# Shaping a minibinder for iridescent virus protein 355R

The target is the putative CTD phosphatase-like protein 355R from Invertebrate iridescent virus 6.

Target sequence: MKNIFLDLDNTLICAEPFEDITDLGRFKERASHFDFKNMEDYYLICGRPYLQPFLDYLFKNFNVHIWTAASKGYASFIIEEFILKKDPSRKINLVLFDHHCRVSKRVYKKEKASKKLEMLWTIWKLQEFDKENTFIIDDLEEVKESQVKNCFSVKPFFFMENDSEYDQELMRLKDVLNRHLN

Starting binder: MKLSEVKNQDDTIKYLKEKKKAIEDEKKEGTALPFKIRGSRPELLIKLLSKAIAAVEEAKAAGDEDNESVDFQVLFLLGLVADDDDDFDDLF

The two are predicted to dock like this:
Amino acid sequence: MKNIFLDLDNTLICAEPFEDITDLGRFKERASHFDFKNMEDYYLICGRPYLQPFLDYLFKNFNVHIWTAASKGYASFIIEEFILKKDPSRKINLVLFDHHCRVSKRVYKKEKASKKLEMLWTIWKLQEFDKENTFIIDDLEEVKESQVKNCFSVKPFFFMENDSEYDQELMRLKDVLNRHLN
Amino acid sequence: MKLSEVKNQDDTIKYLKEKKKAIEDEKKEGTALPFKIRGSRPELLIKLLSKAIAAVEEAKAAGDEDNESVDFQVLFLLGLVADDDDDFDDLF
Repeated sequence: MKNIFLDLDNTLICAEPFEDITDLGRFKERASHFDFKNMEDYYLICGRPYLQPFLDYLFKNFNVHIWTAASKGYASFIIEEFILKKDPSRKINLVLFDHHCRVSKRVYKKEKASKKLEMLWTIWKLQEFDKENTFIIDDLEEVKESQVKNCFSVKPFFFMENDSEYDQELMRLKDVLNRHLN
Repeated sequence: MKLSEVKNQDDTIKYLKEKKKAIEDEKKEGTALPFKIRGSRPELLIKLLSKAIAAVEEAKAAGDEDNESVDFQVLFLLGLVADDDDDFDDLF
């Protein structure tokens, strides 16, 4: 079974800090179109449209992992509220954070080498991972540019943008992944 | 053992073995800890810890105190297994 590493911010969810909000009414109205969570009054976090069917597809067809540039605490909240609580049968294998982005940049001596999957089979020599069976889903161009054959790009999700509730990017990506598996 | 007490390969091996044992004990007991404390599956963490311990032991036996690949493995693992209050940002 192939491996998928998931980015969080602007890929699966979008978070906006309450501290930056100038129009609270619009902020809450926009969020009302989505599955949303309030993270201790610091962030309002919205799940991307079709998140749950997309995750159902991934957990059925792949070994699922997480690699986020976010901190452990922030990432843990998102994983619990949007992924694991939604379906207790879901099992995430490896969860990587901002620290691991710094490790990646240090190993490859490049600022844009922030999420290099190559460490898994070159440094760690983990037989579960190789360049043919391991992929990352991310909205950032730098992640794709450093590993073109191992990255499925998505357009960034911003819930504050008009019509963002009609976003179908996760369903497009599901179709791309299906073709890749076949 | 605290991460601030790690100064050499022997300390590193001891630190990693203690973390491995702690995870093995939690897995054996079936303790329901908040996911945000661990992140990754215990079986995979135990595997990574075992590989890093072996790598440090091999480097020690060879007298190789400056093995870059081993240092990256340890650094990577600290992000997974170090306590939340440990400070290792100065390693970057």

All structures and outcomes here are computed predictions, untested by experiment.

## Helix 3 and the binder's tail

The first trial is L44N + Q73P + G79P. Binder L44 rests on target N93 and L94, Q73 meets target I123 and W124, and G79 grazes target F97, H99 and H100. Predicted binding is far weaker, and the binder cannot be placed reliably. Two prolines probably disrupt helix 3, though losing the leucine may also matter. The starting design remains the template, the best design so far, on which each trial builds.

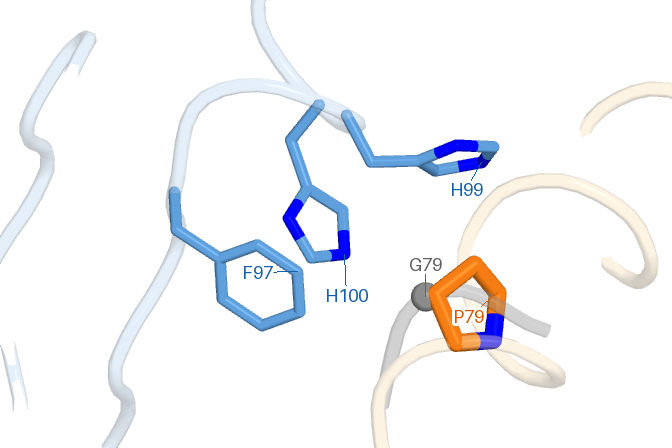
G79P beside target F97, H99 and H100, with the old side chain gray, the new one orange and the target blue. Throughout, dashed lines are the polar contacts of just the one model drawn; the description keeps to bonds found in a majority of the models.

In K36F + F92S, the binder's lysine only brushes target K72 and S76, while its terminal phenylalanine lies against target H99, R102 and V103. The variant is a poorer predicted binder. F36 finds target F97, but S92 offers just a backbone hydrogen bond to target R106. Lost aromatic packing is a plausible cost, as are hydrogen bonds lost at binder S40 and R41.

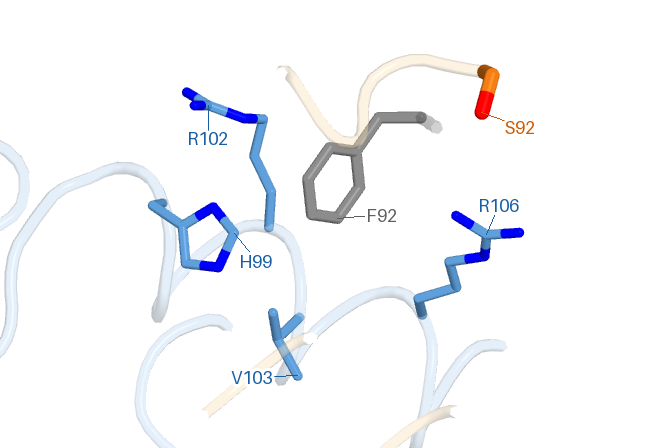
F92S with target H99, R102, V103 and R106.

S69L + L75I alters helix 3, where S69 skims target I123 and L75 contacts target H99 and V103. It comes out ahead in the prediction and becomes the template. L69 still hardly reaches the target, and I75 keeps only the backbone hydrogen bond to H99. Binder I37 gains a backbone bond to target K72, but the contacts offer no clear explanation.

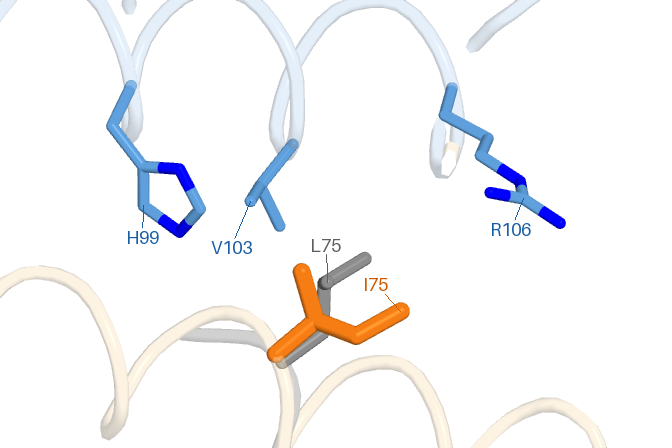
L75I with target H99, V103 and R106.

## Around target W124 and V107

Next is L48M + F72V + Q73M + D85E. In helix 2, L48 touches target W124 and L126; F72 covers target R106 and V107, Q73 meets target I123 and W124, and D85 has no steady partner. Predicted binding is stronger, and all four substitutions join the template. Both methionines touch W124, V72 keeps V107, and E85 stays free. Binder E68 gains a salt bridge to R106, perhaps because valine leaves more room, while flexible, nonpolar methionine may suit the tryptophan ring.

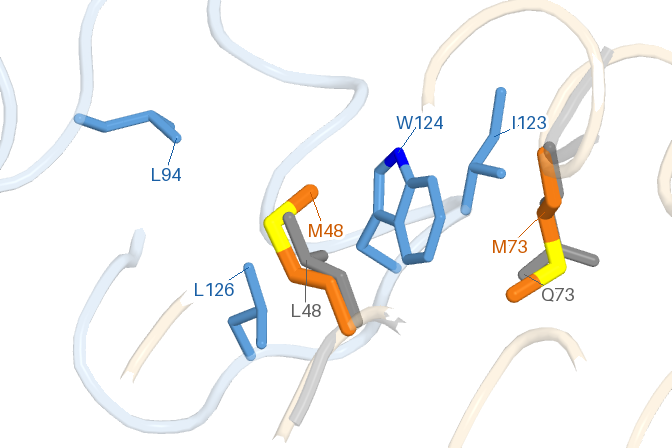
L48M + Q73M with target I123, W124 and L126.

A62S + V72N + I75L + G79A follows. Binder A62 is off the interface, V72 touches target V107, and I75 and G79 make backbone hydrogen bonds to target H99. This one falls slightly behind in the prediction. N72 hydrogen-bonds to target R106 and A79 meets target H99 and H100, but these gains may not repay the loss of binder E68's salt bridge and some of L44's packing.

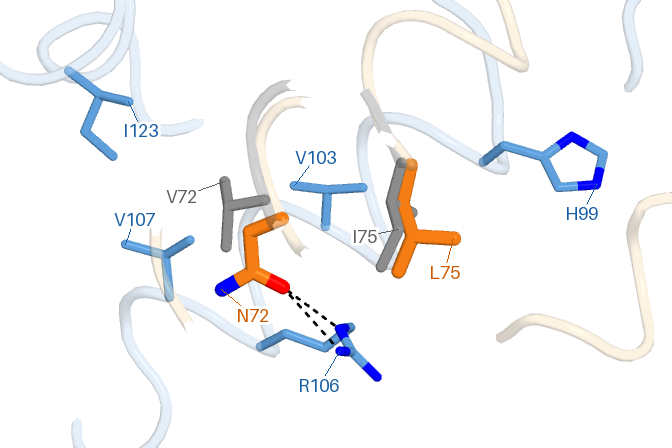
V72N + I75L with target H99, V103, R106 and V107.

In S40V + M48Y + M73Y + L91E, S40 hydrogen-bonds to target V95's backbone, the methionines touch target W124, and L91 makes a backbone bond to target R106. The result is a far poorer predicted binder. Both tyrosines find contacts, but Y48 leaves W124, E91 disengages, and binder R41 loses its backbone pairing with target N93. Two large rings may crowd this patch.

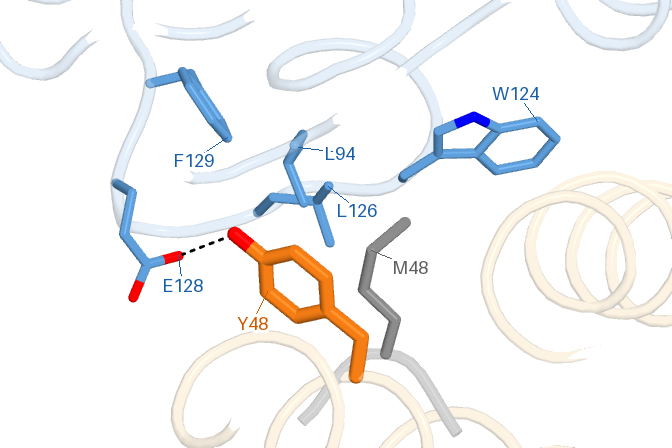
M48Y with target L94, W124, L126 and E128.

## The loop beside target V95

E26A + S40E changes a helix 1 residue with no steady contact and the serine lying along target L94 and V95. Predicted binding is about the same, so the template stays. E40 forms a salt bridge with target K91, possibly offsetting the hydrogen bonds lost to target V95 and N93.

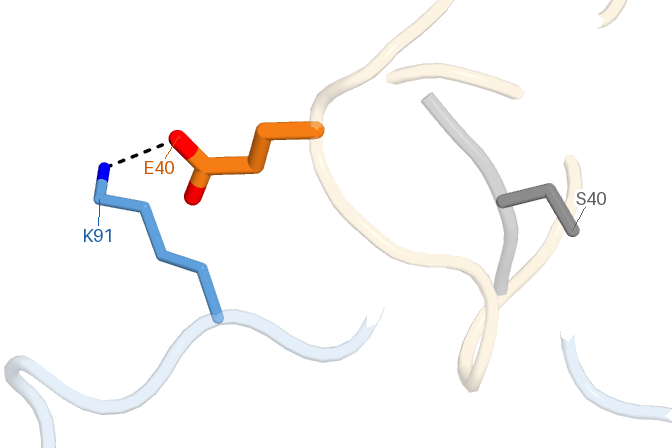
S40E near target K91, with the old binder laid onto the new pose.

S40Y + D84W replaces that serine and an aspartate salt-bridged to target K72. The variant comes out roughly level in the prediction. Y40 leans on target V95 and W84 on target K72 and G73, so packing may compensate for lost polar bonds.

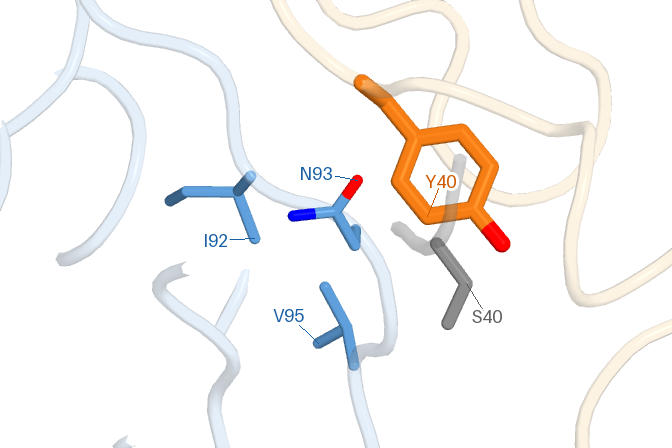
S40Y near target I92, N93 and V95, with the old binder overlaid on the new pose.

S40E + D87E + F88L changes the serine along with helix 4, where D87 has no steady partner and F88 touches target H99. It is a slightly better predicted binder and becomes the template. E40 now rests on target V95, L88 spans target F97 and H99, and binder I37 settles against target I79 and V95. S40E brought no gain in its earlier combination, so the helix 4 substitutions may make the difference.

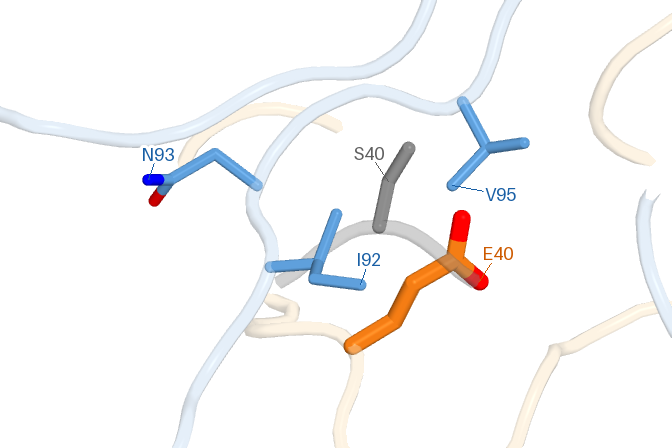
S40E near target I92, N93 and V95, with the old binder superposed on the new pose.

## The central helices and the adjoining loop

In E40V + F76Y, E40 touches target V95, and F76 nestles among target L96, H100, V103, M119 and W124. Predicted binding hardly changes. V40 adds target I92, while Y76 keeps the ring's contacts except V103 and M119. The site seems to tolerate a hydroxyl.

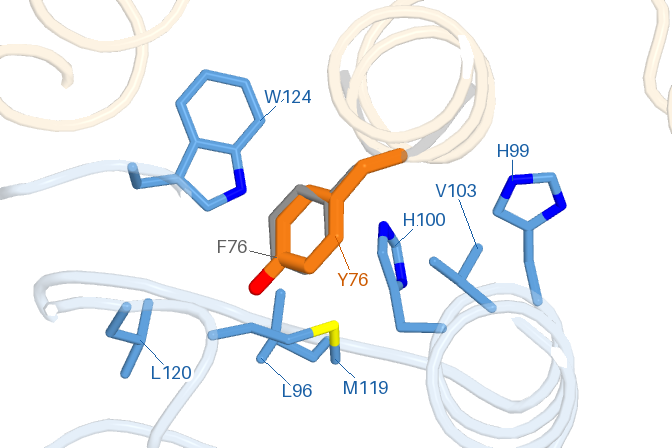
F76Y with target L96, H100, V103, M119 and W124.

Next comes A22E + M48L + E85D. Binder A22 is off the interface, M48 touches target W124 and L126, and E85, in this template, hydrogen-bonds to the backbone of target K72 and G73. The prediction is about even. L48 keeps both partners, and the shorter D85 lets go. That also removes a close approach to the like-charged target D98, which may balance the loss.

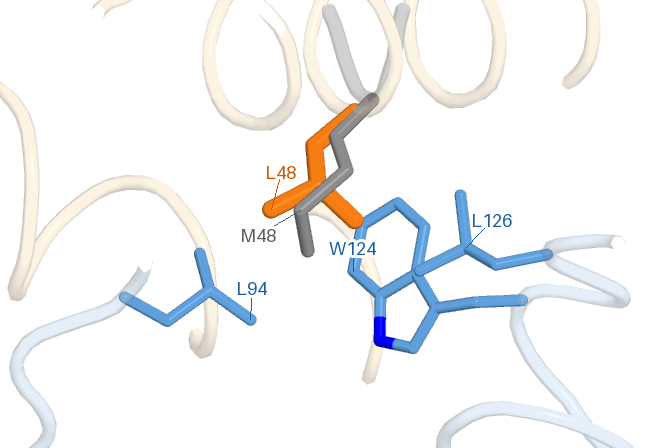
M48L with target L94, W124 and L126.

V56L + I75L + E85D shortens the same glutamate and changes the noncontacting V56, plus I75, whose backbone bonds to target H99. Predicted binding holds steady. D85 again disengages and binder E68 loses its salt bridge, but L75 reaches target V103 and R106, and binder D84 pairs with target K72. It looks like an even trade.

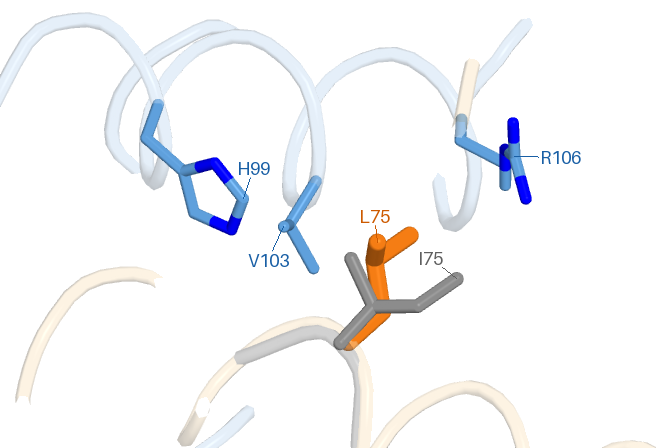
I75L with target H99, V103 and R106.

In I37P + E40Y + I75P, I37 lies on target I79 and V95, E40 shares V95, and I75 bonds to target H99. The variant comes out behind in the prediction. P37 keeps only I79, Y40 moves to target N93, and P75 retains its backbone bond. Proline lacks the amide hydrogen a helix relies on, so strain in helix 3 is a likely cause.

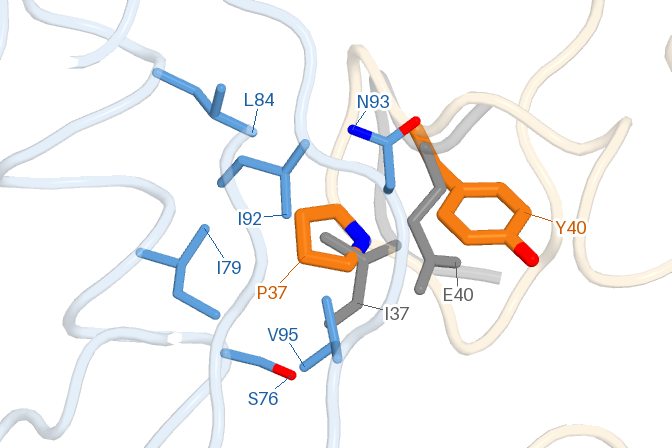
I37P + E40Y with target I79, N93 and V95.

I37P + I75L again replaces the isoleucines facing target I79, V95 and H99. Predicted binding is essentially unchanged. P37 shifts to target K72, and L75 lies against target H99, V103 and R106. The loop apparently accepts proline, pointing to I75P or E40Y as the previous trial's problem.

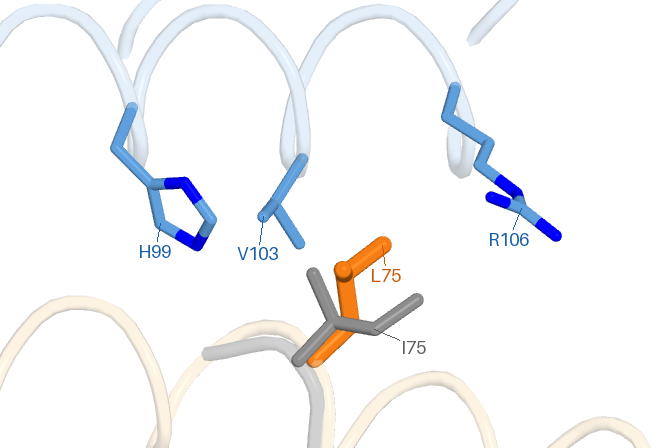
I75L beside target H99, V103 and R106.

I37P + E40V + M48I + K51N changes the two loop residues on target V95 and two helix 2 residues on target W124 and L126. Predicted binding is weaker. I48 keeps both partners, but P37, V40 and N51 scarcely reach the target. Each loop substitution was tolerated in another trial, so suspicion falls on their combination, the branched I48 or the short N51.

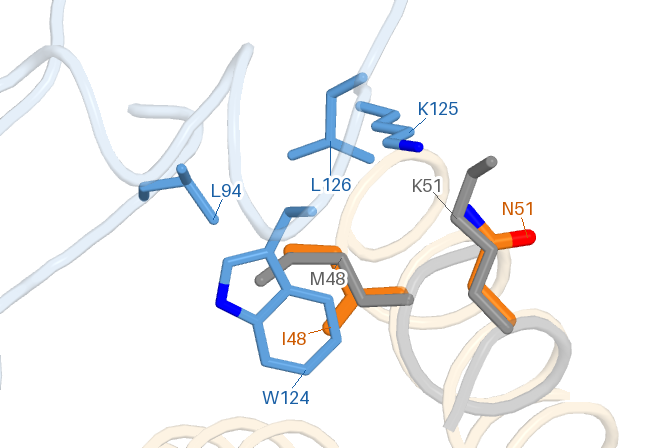
M48I + K51N with target W124, K125 and L126.

In L44N + V72F, L44 sits against target L94, E128 and F129, and V72 against target V107. This is a poorer predicted binder. N44 makes only glancing contact, while F72 covers target R106 and V107, and binder E68 loses its salt bridge. Both trials containing L44N fall behind, suggesting a need for nonpolar packing there, though neither isolates it.

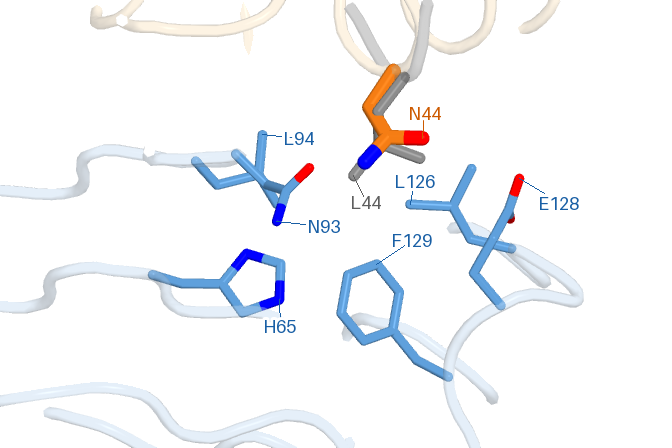
L44N with target N93, L94, E128 and F129.

E40I + M48L + M73I + I75L replaces the glutamate on target V95, the methionines on target W124 and the isoleucine bonded to target H99. It roughly ties in the prediction, and the template stays. All those contacts survive, with I73 adding target I123 and L75 adding target V103 and R106. These positions seem to accept several aliphatic shapes.

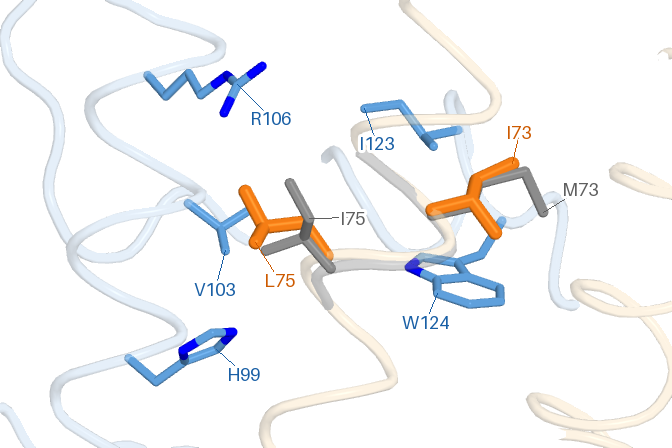
I75L + M73I with target H99, V103, R106, I123 and W124.

## The whole interface

The best design carries S40E + L48M + S69L + F72V + Q73M + L75I + D85E + D87E + F88L. It is a far better predicted binder than the start, with a confidently modelled interface.

Final binder: MKLSEVKNQDDTIKYLKEKKKAIEDEKKEGTALPFKIRGERPELLIKMLSKAIAAVEEAKAAGDEDNELVDVMVIFLLGLVADDEDELDDLF

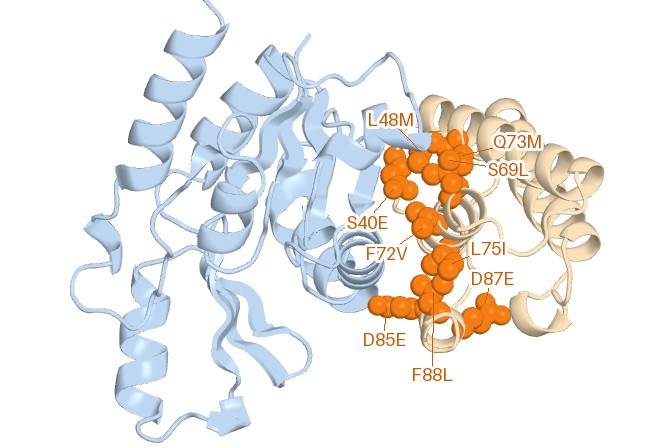
The final complex, with the target pale blue, the binder pale orange and side chains that differ from the start as orange spheres.

The predictions favor a largely nonpolar face on helices 2 and 3. Binder F76 sits at its center, with M48, A52, M73 and L77 around target W124. Methionine or leucine suits binder position 48, and methionine or isoleucine suits 73. The favored designs keep leucine at 44, a long lysine at 51, a compact valine at 72, isoleucine or leucine at 75, and phenylalanine at 92. Salt bridges border this face, from binder R38, K47 and E68 to target E80, E128 and R106 respectively, while binder position 40 accepts varied side chains.

Because every trial combines substitutions, individual preferences remain inferences. The predictions argue against proline in helix 3, paired tyrosines at binder positions 48 and 73, and short polar residues at 44, 51 or 92.